Interviewer: The target is a BON domain-containing protein from a Chloroflexota bacterium, in the stretch shown here: MTVYRIRLKEHLDQHWSSWLGGLMVIHEANGETVLTGEVVDQAALHGLLTKVRDLQLTLISVSPLEARPLSKEEAKEEPNRGHQPV
The starting binder is a nanobody: QVQLVESGGGSVQAGGSLRLSCAASGVISSILLMGWFRQAPGKQREFVAAIVIRNGRTYYADSVKGRFTITRDNAKNTMYLQMDSLKPEDTAVYYCNAMARYSAYPRESYWGQGTQVTVSS

Backbone model:
């Protein structure tokens, strides 16, 4: 499984996070929503993206995070600068 | 600008059934998704079921899959949750939620006041 960061243009009510696979919902000052967390496989990722489409949300990006294992306390929002997460 | 009113809660014995209703009013053409959440005492509000208005697709929490059925009556602008094979752990306040899109605002969600469901052994 892989930790993903999924960026949406719109604000998303955090109560829907369990429906979205239990990913952490982060609301940014620019109005965007970032979903971050573990996604078990590609089928789960595509299921999540289908829900984003059903809500007619604007998908900005989908990115896997750096390969280093993350604890919940260490998950952070640092931008990737020219490298790929594992 | 969307109002939601839940009804149909009550007390039943384990194994029994209840049907919850959520009547929507206001700017209902803006609703994209409707769903049910529940909150037991001392716990966080959790997702139960959802229905996508445009295509009718439904989603369920694993804990209720096969026992609960979400439906919608477009003519009455009412969503239903049929709850069968109820268990004591289904005891909670059930909340209706609608997620809507307005041209002047980003996506917003609206909550009803909640309806109590109590399942006794």

Interviewer: Where does the nanobody sit, and how far can the results be trusted?

Designer: Residue numbers simply run along each chain as shown, so the nanobody's are not standard antibody numbers. The target offers a helix face with His15, Trp16 and Trp19, the loop before it from Glu10 to Asp13, and a second patch around Arg53, Asp54, Leu55 and Gln56. In the starting design, the binder's Phe37, Phe47, Ala50 and Leu33 lie against Trp16, while its CDR2 residues Asn55, Arg57 and Tyr59 reach Asp54. Structures and changes in binding alike are computed predictions; nothing here is measured.

Interviewer: The first substitution is R101N, in CDR3. What does Arg101 do before the change?

Designer: It hydrogen-bonds to the target's Gln56. With R101N, predicted affinity is about unchanged, so the starting design remains the best design so far. Asn101 has no steady contact with the target. The lost hydrogen bond probably contributes little here.

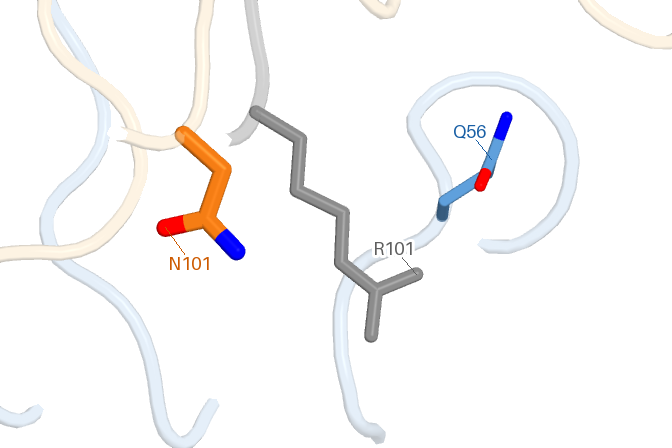
R101N in close-up near the target's Gln56, with the old side chain gray, the new one orange and the target residue blue. In every panel, a dashed line is a polar contact in that particular model; a bond that most other predictions lack is treated as absent in the text.

Interviewer: Now L32F, in CDR1. What does Leu32 touch?

Designer: It rests against the target's Leu55 and Gln56. The design with L32F is predicted to bind more tightly and becomes the best design so far. Phe32 keeps both neighbors, although elsewhere Leu33 loses Trp19, Met99 loses Leu12 and Asn55 loses its hydrogen bond to Asp54. A larger, aromatic side chain probably covers this greasy patch better.

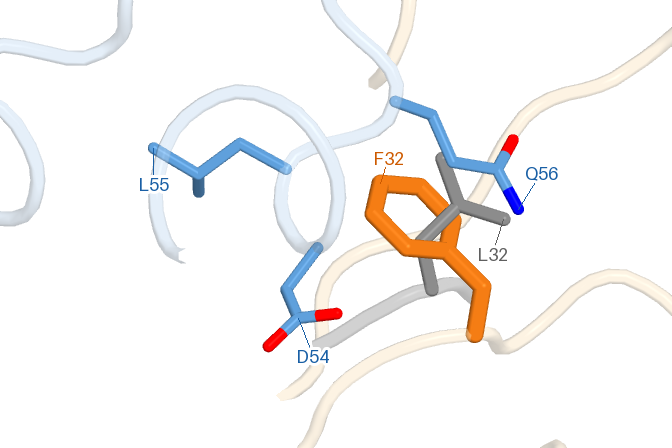
L32F in close-up, with the target's Asp54, Leu55 and Gln56.

Interviewer: What if that same position turns acidic, with F32D?

Designer: Phe32 is the residue lying on the target's Leu55 and Gln56. F32D is predicted to weaken binding, and Phe32 stays. Asp32 makes only slight contact with Leu55, while the binder's Met99 regains Leu12. A small charged group is probably a poor partner for a greasy leucine.

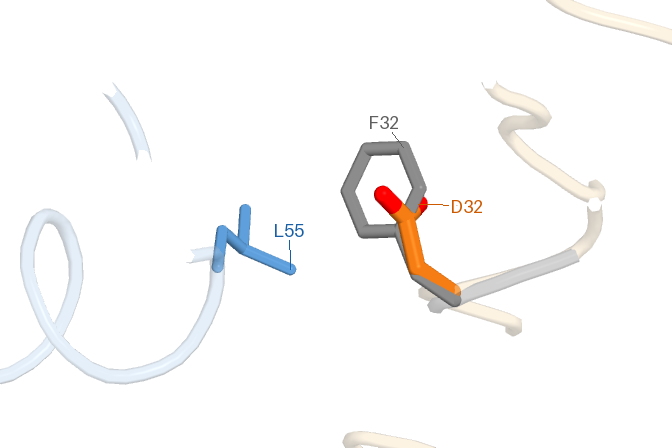
F32D in close-up beside the target's Leu55, with the earlier binder laid onto the new pose.

Interviewer: Three substitutions come together next: R57P in CDR2, with N97L and S109F in CDR3. What are the old residues doing?

Designer: Arg57 forms a salt bridge with the target's Asp54, though it also sits near the like-charged Arg53. Asn97 packs against Trp16 and hydrogen-bonds to it, and Ser109 only grazes Asp13 and Trp16.

Interviewer: And together?

Designer: Predicted affinity decreases, so none of the three is kept. Pro57 hardly meets Asp54, Leu97 keeps the packing but not the hydrogen bond, and Phe109 gains little. Leu33 and Ala50 also lose contact with Trp16. Losing polar partners may be part of the cause, but the three effects cannot be separated.

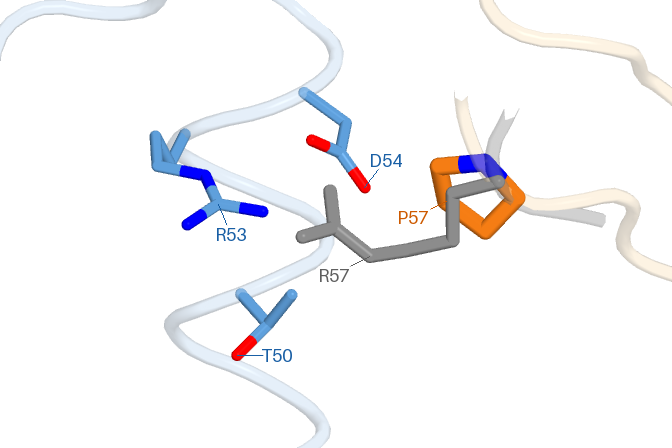
R57P in close-up, with the target's Thr50, Arg53 and Asp54.

Interviewer: R57I changes that CDR2 position alone. Does the salt bridge to Asp54 matter by itself?

Designer: The design is predicted to bind more weakly, and Arg57 stays. Ile57 has no steady contact with the target. Trp111 gains a hydrogen bond to Asp13, but Arg107 loses Leu57. A greasy side chain probably suits this charged neighborhood badly, which is a narrower claim than saying the salt bridge is essential.

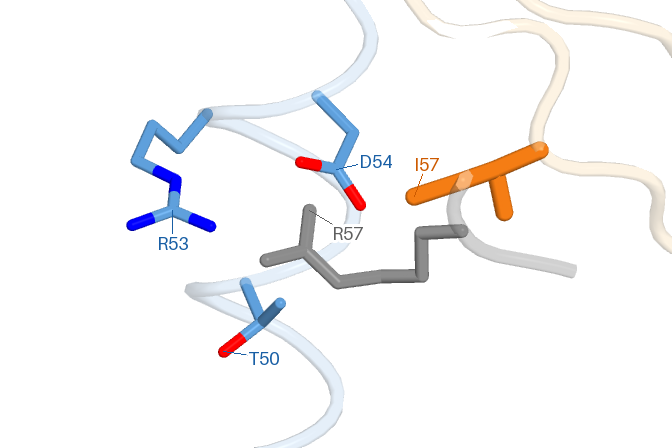
R57I in close-up, with the target's Thr50, Arg53 and Asp54.

Interviewer: Consider A50R, also in CDR2. Ala50 is tiny; what is it next to?

Designer: It lies against the target's Trp16, close to the middle of the interface. With arginine there, predicted affinity is much lower, and Ala50 is retained. The model finds no reliable placement for this variant, so its individual contacts should not be read. A long, charged side chain probably does not fit where a small one sits against Trp16.

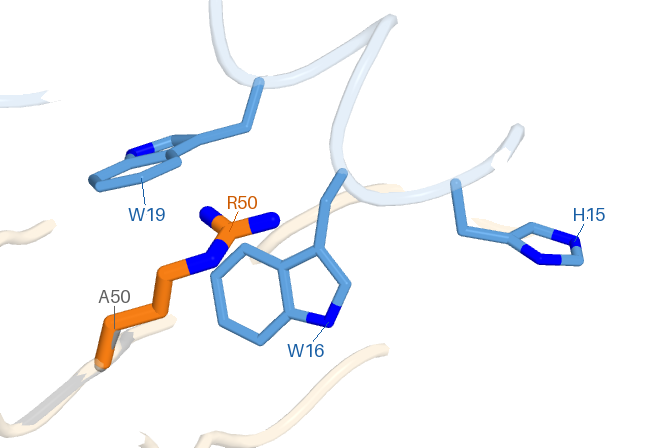
A50R in close-up near the target's His15, Trp16 and Trp19, with the variant laid onto the earlier design's pose.

Interviewer: Back to CDR3 with R101K, which keeps the positive charge. What is at stake?

Designer: Little, on the contacts: in the best design so far, Arg101 only brushes the target's Gln56. Predicted affinity stays about level, and the arginine is kept. Lysine brushes Gln56 in the same way, so a similar result is unsurprising.

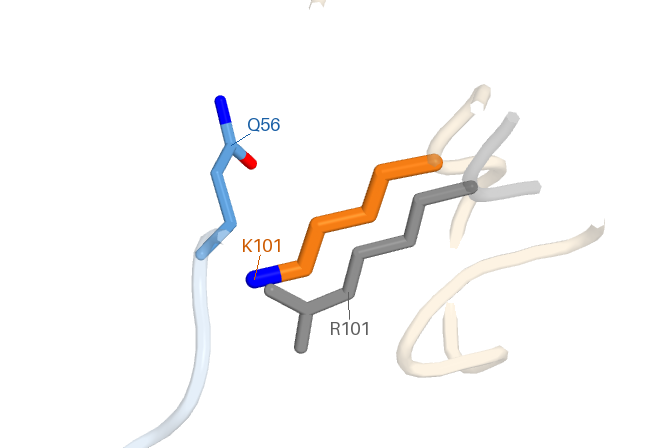
R101K in close-up near the target's Gln56.

Interviewer: The next design combines T58I in CDR2 with M99E and S103A in CDR3. Which of the old residues touch the target?

Designer: Only Met99, which packs against Trp16 and Leu55. Thr58 and Ser103 have no steady contact.

Interviewer: How does the trio fare?

Designer: It is predicted to strengthen binding, and all three substitutions are carried forward. The contacts do not explain why: Glu99 keeps Trp16 but gives up Leu55, Ile58 and Ala103 still touch nothing steadily, and Leu33 and Ala50 lose packing on Trp16. Credit cannot be assigned to any one of the three.

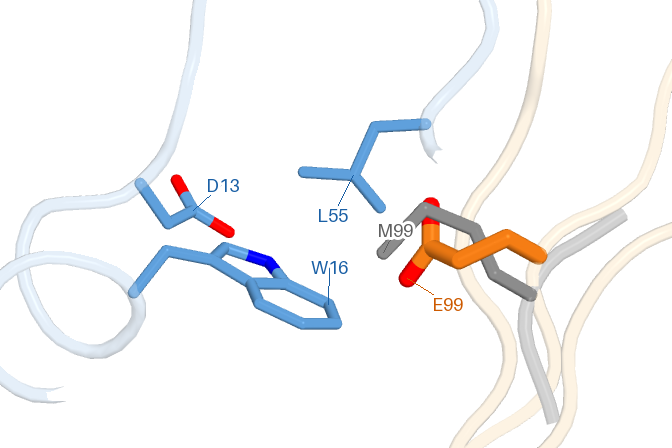
M99E in close-up, with the target's Asp13, Trp16 and Leu55.

Interviewer: F32D returns in this new background. Does Phe32 still hold the same place?

Designer: Yes, against the target's Leu55 and Gln56. The substitution is predicted to weaken binding greatly, so Phe32 remains. Asp32 again has only slight contact with Leu55. Leu33 regains Trp16 and Leu55, and Arg45 gains His15, yet these do not make up for it in the prediction. The mismatch between a charged group and a greasy surface remains the likeliest reason.

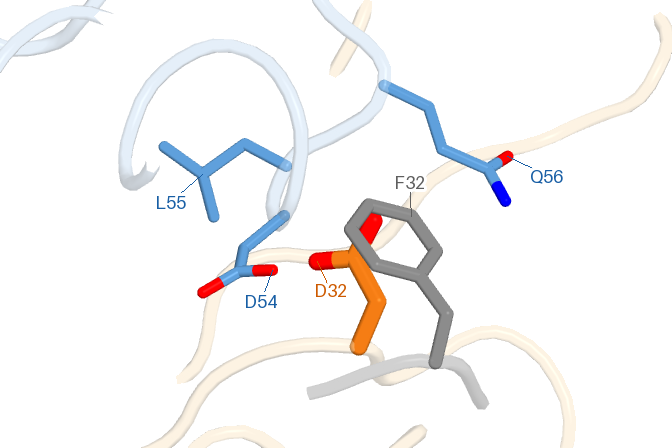
F32D in close-up, with the target's Asp54, Leu55 and Gln56.

Interviewer: R54H removes a CDR2 arginine. Is that residue useful?

Designer: Arg54 sits near the target's Arg53, a like charge, so relief might be expected. Yet predicted affinity barely moves, and Arg54 stays. His54 has no steady contact. The repulsion is probably weak, perhaps because both side chains can turn toward water.

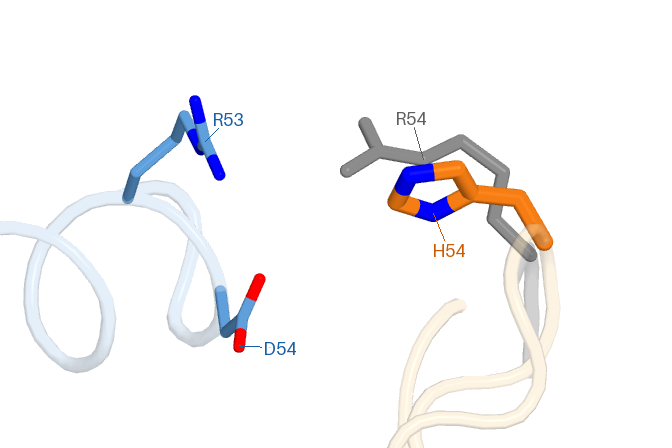
R54H in close-up near the target's Arg53 and Asp54.

Interviewer: Y59F takes away just one hydroxyl, in CDR2. What does Tyr59 touch?

Designer: It packs on the target's Trp19, Lys51 and Asp54, and hydrogen-bonds to Asp54. Even without that bond, the design is predicted to bind more tightly, and it becomes the best design so far. Phe59 sits on Trp19, Asp54 and Leu55. The whole pose shifts too: Phe32 now meets Glu10 and Leu57, and Leu33 returns to Trp16. A purely greasy ring may suit Trp19 and Leu55 better, but the shift makes that tentative.

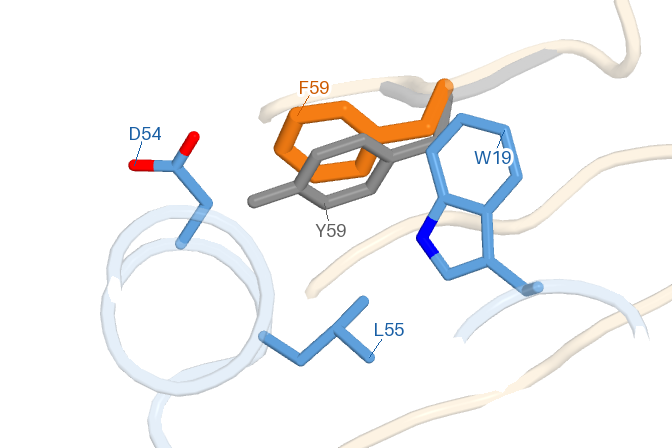
Y59F in close-up, with the target's Trp19, Asp54 and Leu55 and the earlier binder laid onto the new pose.

Interviewer: Now F59I in CDR2 joins E99D and R107N in CDR3. What are those residues doing in the shifted pose?

Designer: Phe59 covers Trp19, Asp54 and Leu55. Glu99 packs on Leu12 and Trp16, and hydrogen-bonds to Trp16 and to the backbone of Asp13. Arg107 hydrogen-bonds to the backbone of Asn30 and packs on Gly31, while its own backbone bonds to His11.

Interviewer: Does the combination hold up?

Designer: No, predicted affinity falls sharply, and all three old residues stay. Ile59 keeps its neighbors, but Asp99 loses Trp16 and Leu12, and its charge lies close to the target's Asp13. Asn107 keeps only packing on His11. The shorter side chains at 99 and 107 probably reach less well, though the combination hides each one's share.

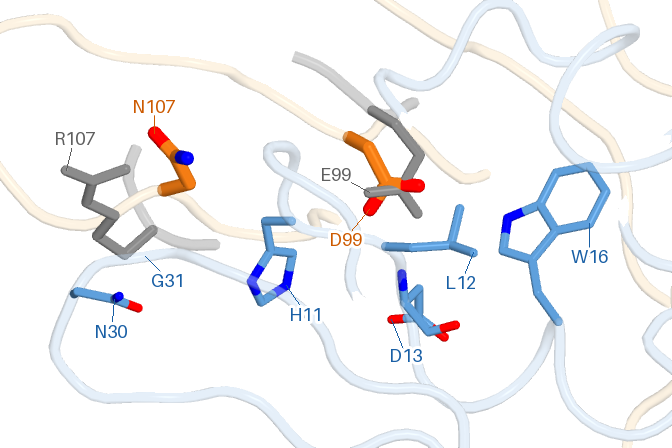
E99D and R107N in close-up, with the target's His11, Leu12, Asp13, Trp16, Asn30 and Gly31.

Interviewer: R57N tries a polar, uncharged residue where Arg57 pairs with Asp54. Any difference?

Designer: Almost none in predicted affinity, and Arg57 is kept. Asn57 has no steady contact, so here the salt bridge appears dispensable. Being polar, asparagine probably tolerates this charged, likely watery spot better than isoleucine does.

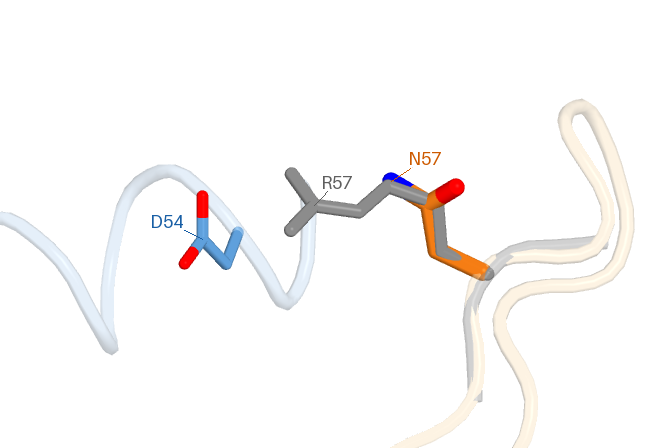
R57N in close-up near the target's Asp54.

Interviewer: What of N55A and R57K in CDR2, combined with A100V in CDR3?

Designer: Asn55 merely grazes the target's Gln56, Arg57 holds its salt bridge with Asp54, and Ala100 has no steady contact. Together the substitutions leave predicted binding about as strong as before, and none is adopted. Lys57 keeps the salt bridge, while Ala55 and Val100 behave like the residues they replace. Similar contacts probably mean a similar result.

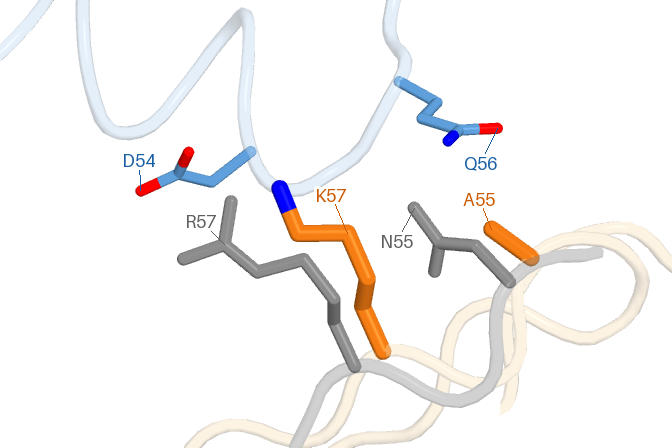
N55A and R57K in close-up, with the target's Asp54 and Gln56.

Interviewer: Y102W puts a bigger aromatic ring in CDR3. Does it find anything to hold?

Designer: Tyr102 has no steady contact with the target, and neither does Trp102. Predicted affinity is essentially the same, and Tyr102 stays. The added size probably has nothing on the target to act on.

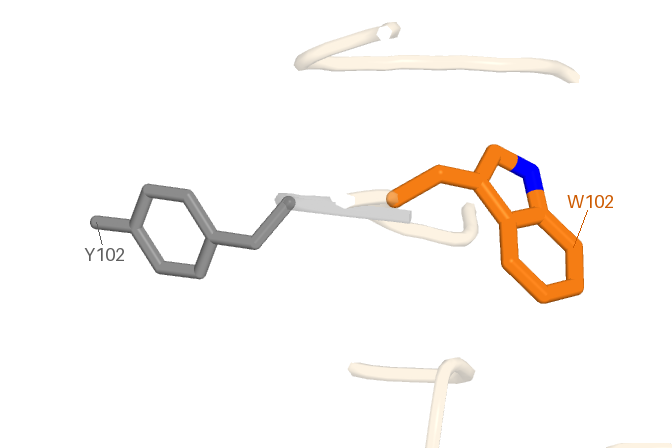
Y102W in close-up, with the earlier binder laid onto the new pose and no target residue near enough to be drawn.

Interviewer: R107Q tests the CDR3 arginine on its own. What hangs on it?

Designer: The side chain's hydrogen bond to the backbone of Asn30, its packing on Gly31, and the bond from its own backbone to His11. The design with glutamine is predicted to bind more weakly, so Arg107 stays. Gln107 makes only slight contact with His11. It is shorter and uncharged, and probably cannot replace arginine's reach.

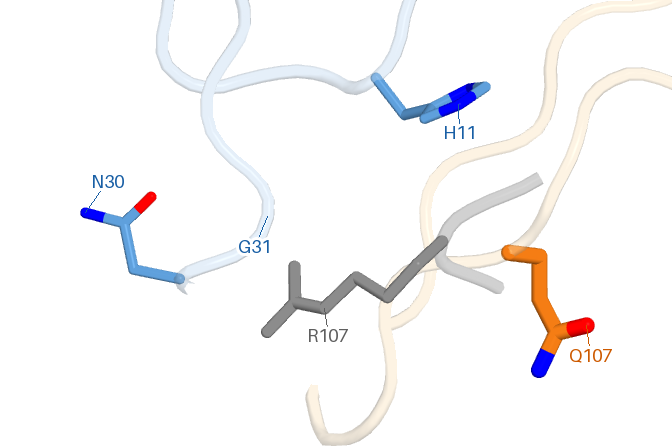
R107Q in close-up, with the target's His11, Asn30 and Gly31.

Interviewer: V52R swaps a small greasy CDR2 residue for a long charged one. What does Val52 cover?

Designer: It covers the target's Leu55 and Gln56. Predicted affinity is about equal, and Val52 is retained. Arg52 hydrogen-bonds to Gln56 and packs on it, and Arg107 picks up Glu10 and Leu57. Phe32, however, loses those same two residues, and Ala50 loses Trp16. Gains and losses probably cancel.

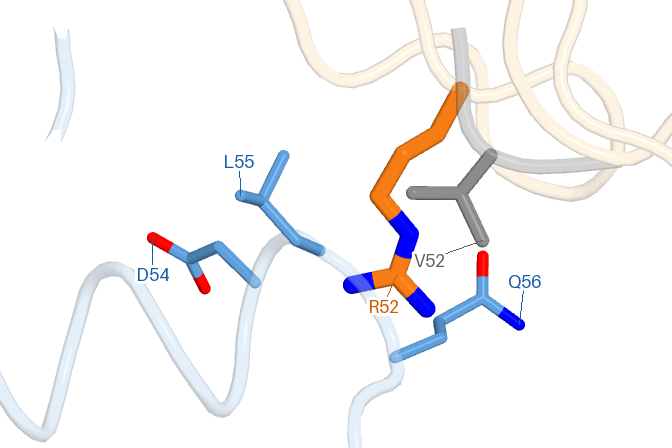
V52R in close-up, with the target's Asp54, Leu55 and Gln56.

Interviewer: F32Y in CDR1, N55Y in CDR2 and R107T in CDR3 form the next design. What do they replace?

Designer: Phe32 packs on Glu10 and Leu57, Asn55 grazes Gln56, and Arg107 holds the region of His11, Asn30 and Gly31. The trio is predicted to weaken binding greatly, and none is kept. Tyr32 keeps its neighbors and Tyr55 gains packing on Gln56, but Thr107 reaches only His11. Losing arginine's reach is a plausible part of the cause, though the other two cannot be cleared.

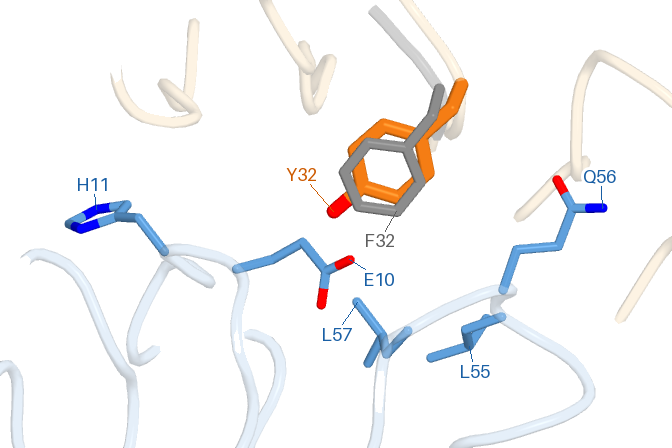
F32Y in close-up, with the target's Glu10, His11, Leu55, Gln56 and Leu57.

Interviewer: And V52P with R54G in CDR2, plus Y102H in CDR3?

Designer: Val52 packs on Leu55 and Gln56, Arg54 just grazes Gln56, and Tyr102 touches nothing steadily. Predicted affinity hardly changes, and the old residues stay. Pro52 has only slight contact with Gln56, and Gly54 and His102 have none that is steady. Phe32 and Leu33 lose packing, while Phe59 gains Trp16 and Arg107 gains Glu10. Those shifts probably offset one another.

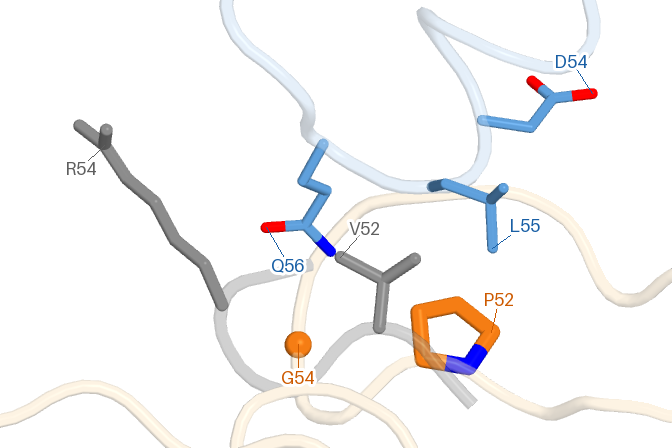
V52P and R54G in close-up, with the target's Asp54, Leu55 and Gln56.

Interviewer: Which design stands as the best overall?

Designer: The one carrying L32F, T58I, M99E, S103A and Y59F. Its predicted affinity is much higher than the starting design's, and its modelled interface is confident. Its sequence is: QVQLVESGGGSVQAGGSLRLSCAASGVISSIFLMGWFRQAPGKQREFVAAIVIRNGRIFYADSVKGRFTITRDNAKNTMYLQMDSLKPEDTAVYYCNAEARYAAYPRESYWGQGTQVTVSS

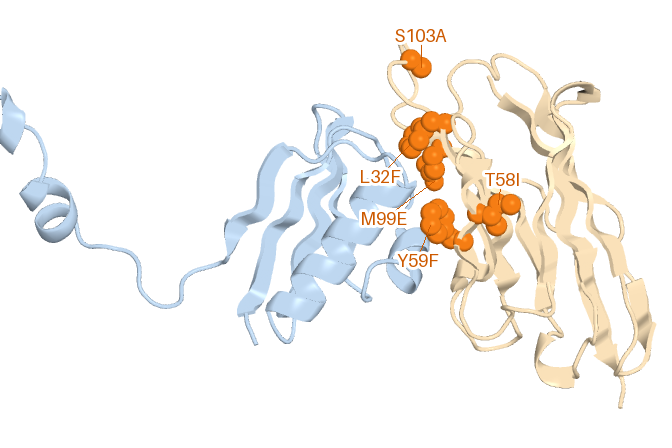
The whole final complex, with the target pale blue, the binder pale orange and the side chains that differ from the start as orange spheres.

Interviewer: So what does this target want from a binder?

Designer: The predictions favor a greasy, aromatic center with polar groups reaching the loops around it. Position 32 favors phenylalanine over leucine, and aspartate there is predicted to hurt in both backgrounds. Position 59 favors phenylalanine over tyrosine; isoleucine appears only in a poor combination, so its own effect is open. Position 50, against Trp16, calls for something small, and arginine is the substitution to avoid.

Interviewer: And the polar positions?

Designer: Position 107 favors a long arginine that reaches the backbone of Asn30. Glutamine alone is predicted to weaken binding, and asparagine and threonine appear only in poor combinations. Glutamate at 99 belongs to a favorable trio and later bonds with Trp16 and the backbone of Asp13, but its own contribution is never isolated. Position 57 accepts arginine or asparagine, and lysine within a neutral combination, while isoleucine is best avoided.

Interviewer: Where is there freedom, and what remains untested?

Designer: Positions 52, 54 and 102 tolerate the changes tried. So does 101 in the earlier designs, although in the final one Arg101 forms a salt bridge with the target's Glu10, and that is not retested. Leu33, Phe37, Phe47 and Trp111 line the core around His15 and Trp16 but are never varied, so keeping them is a sensible inference from their contacts, not a tested lesson.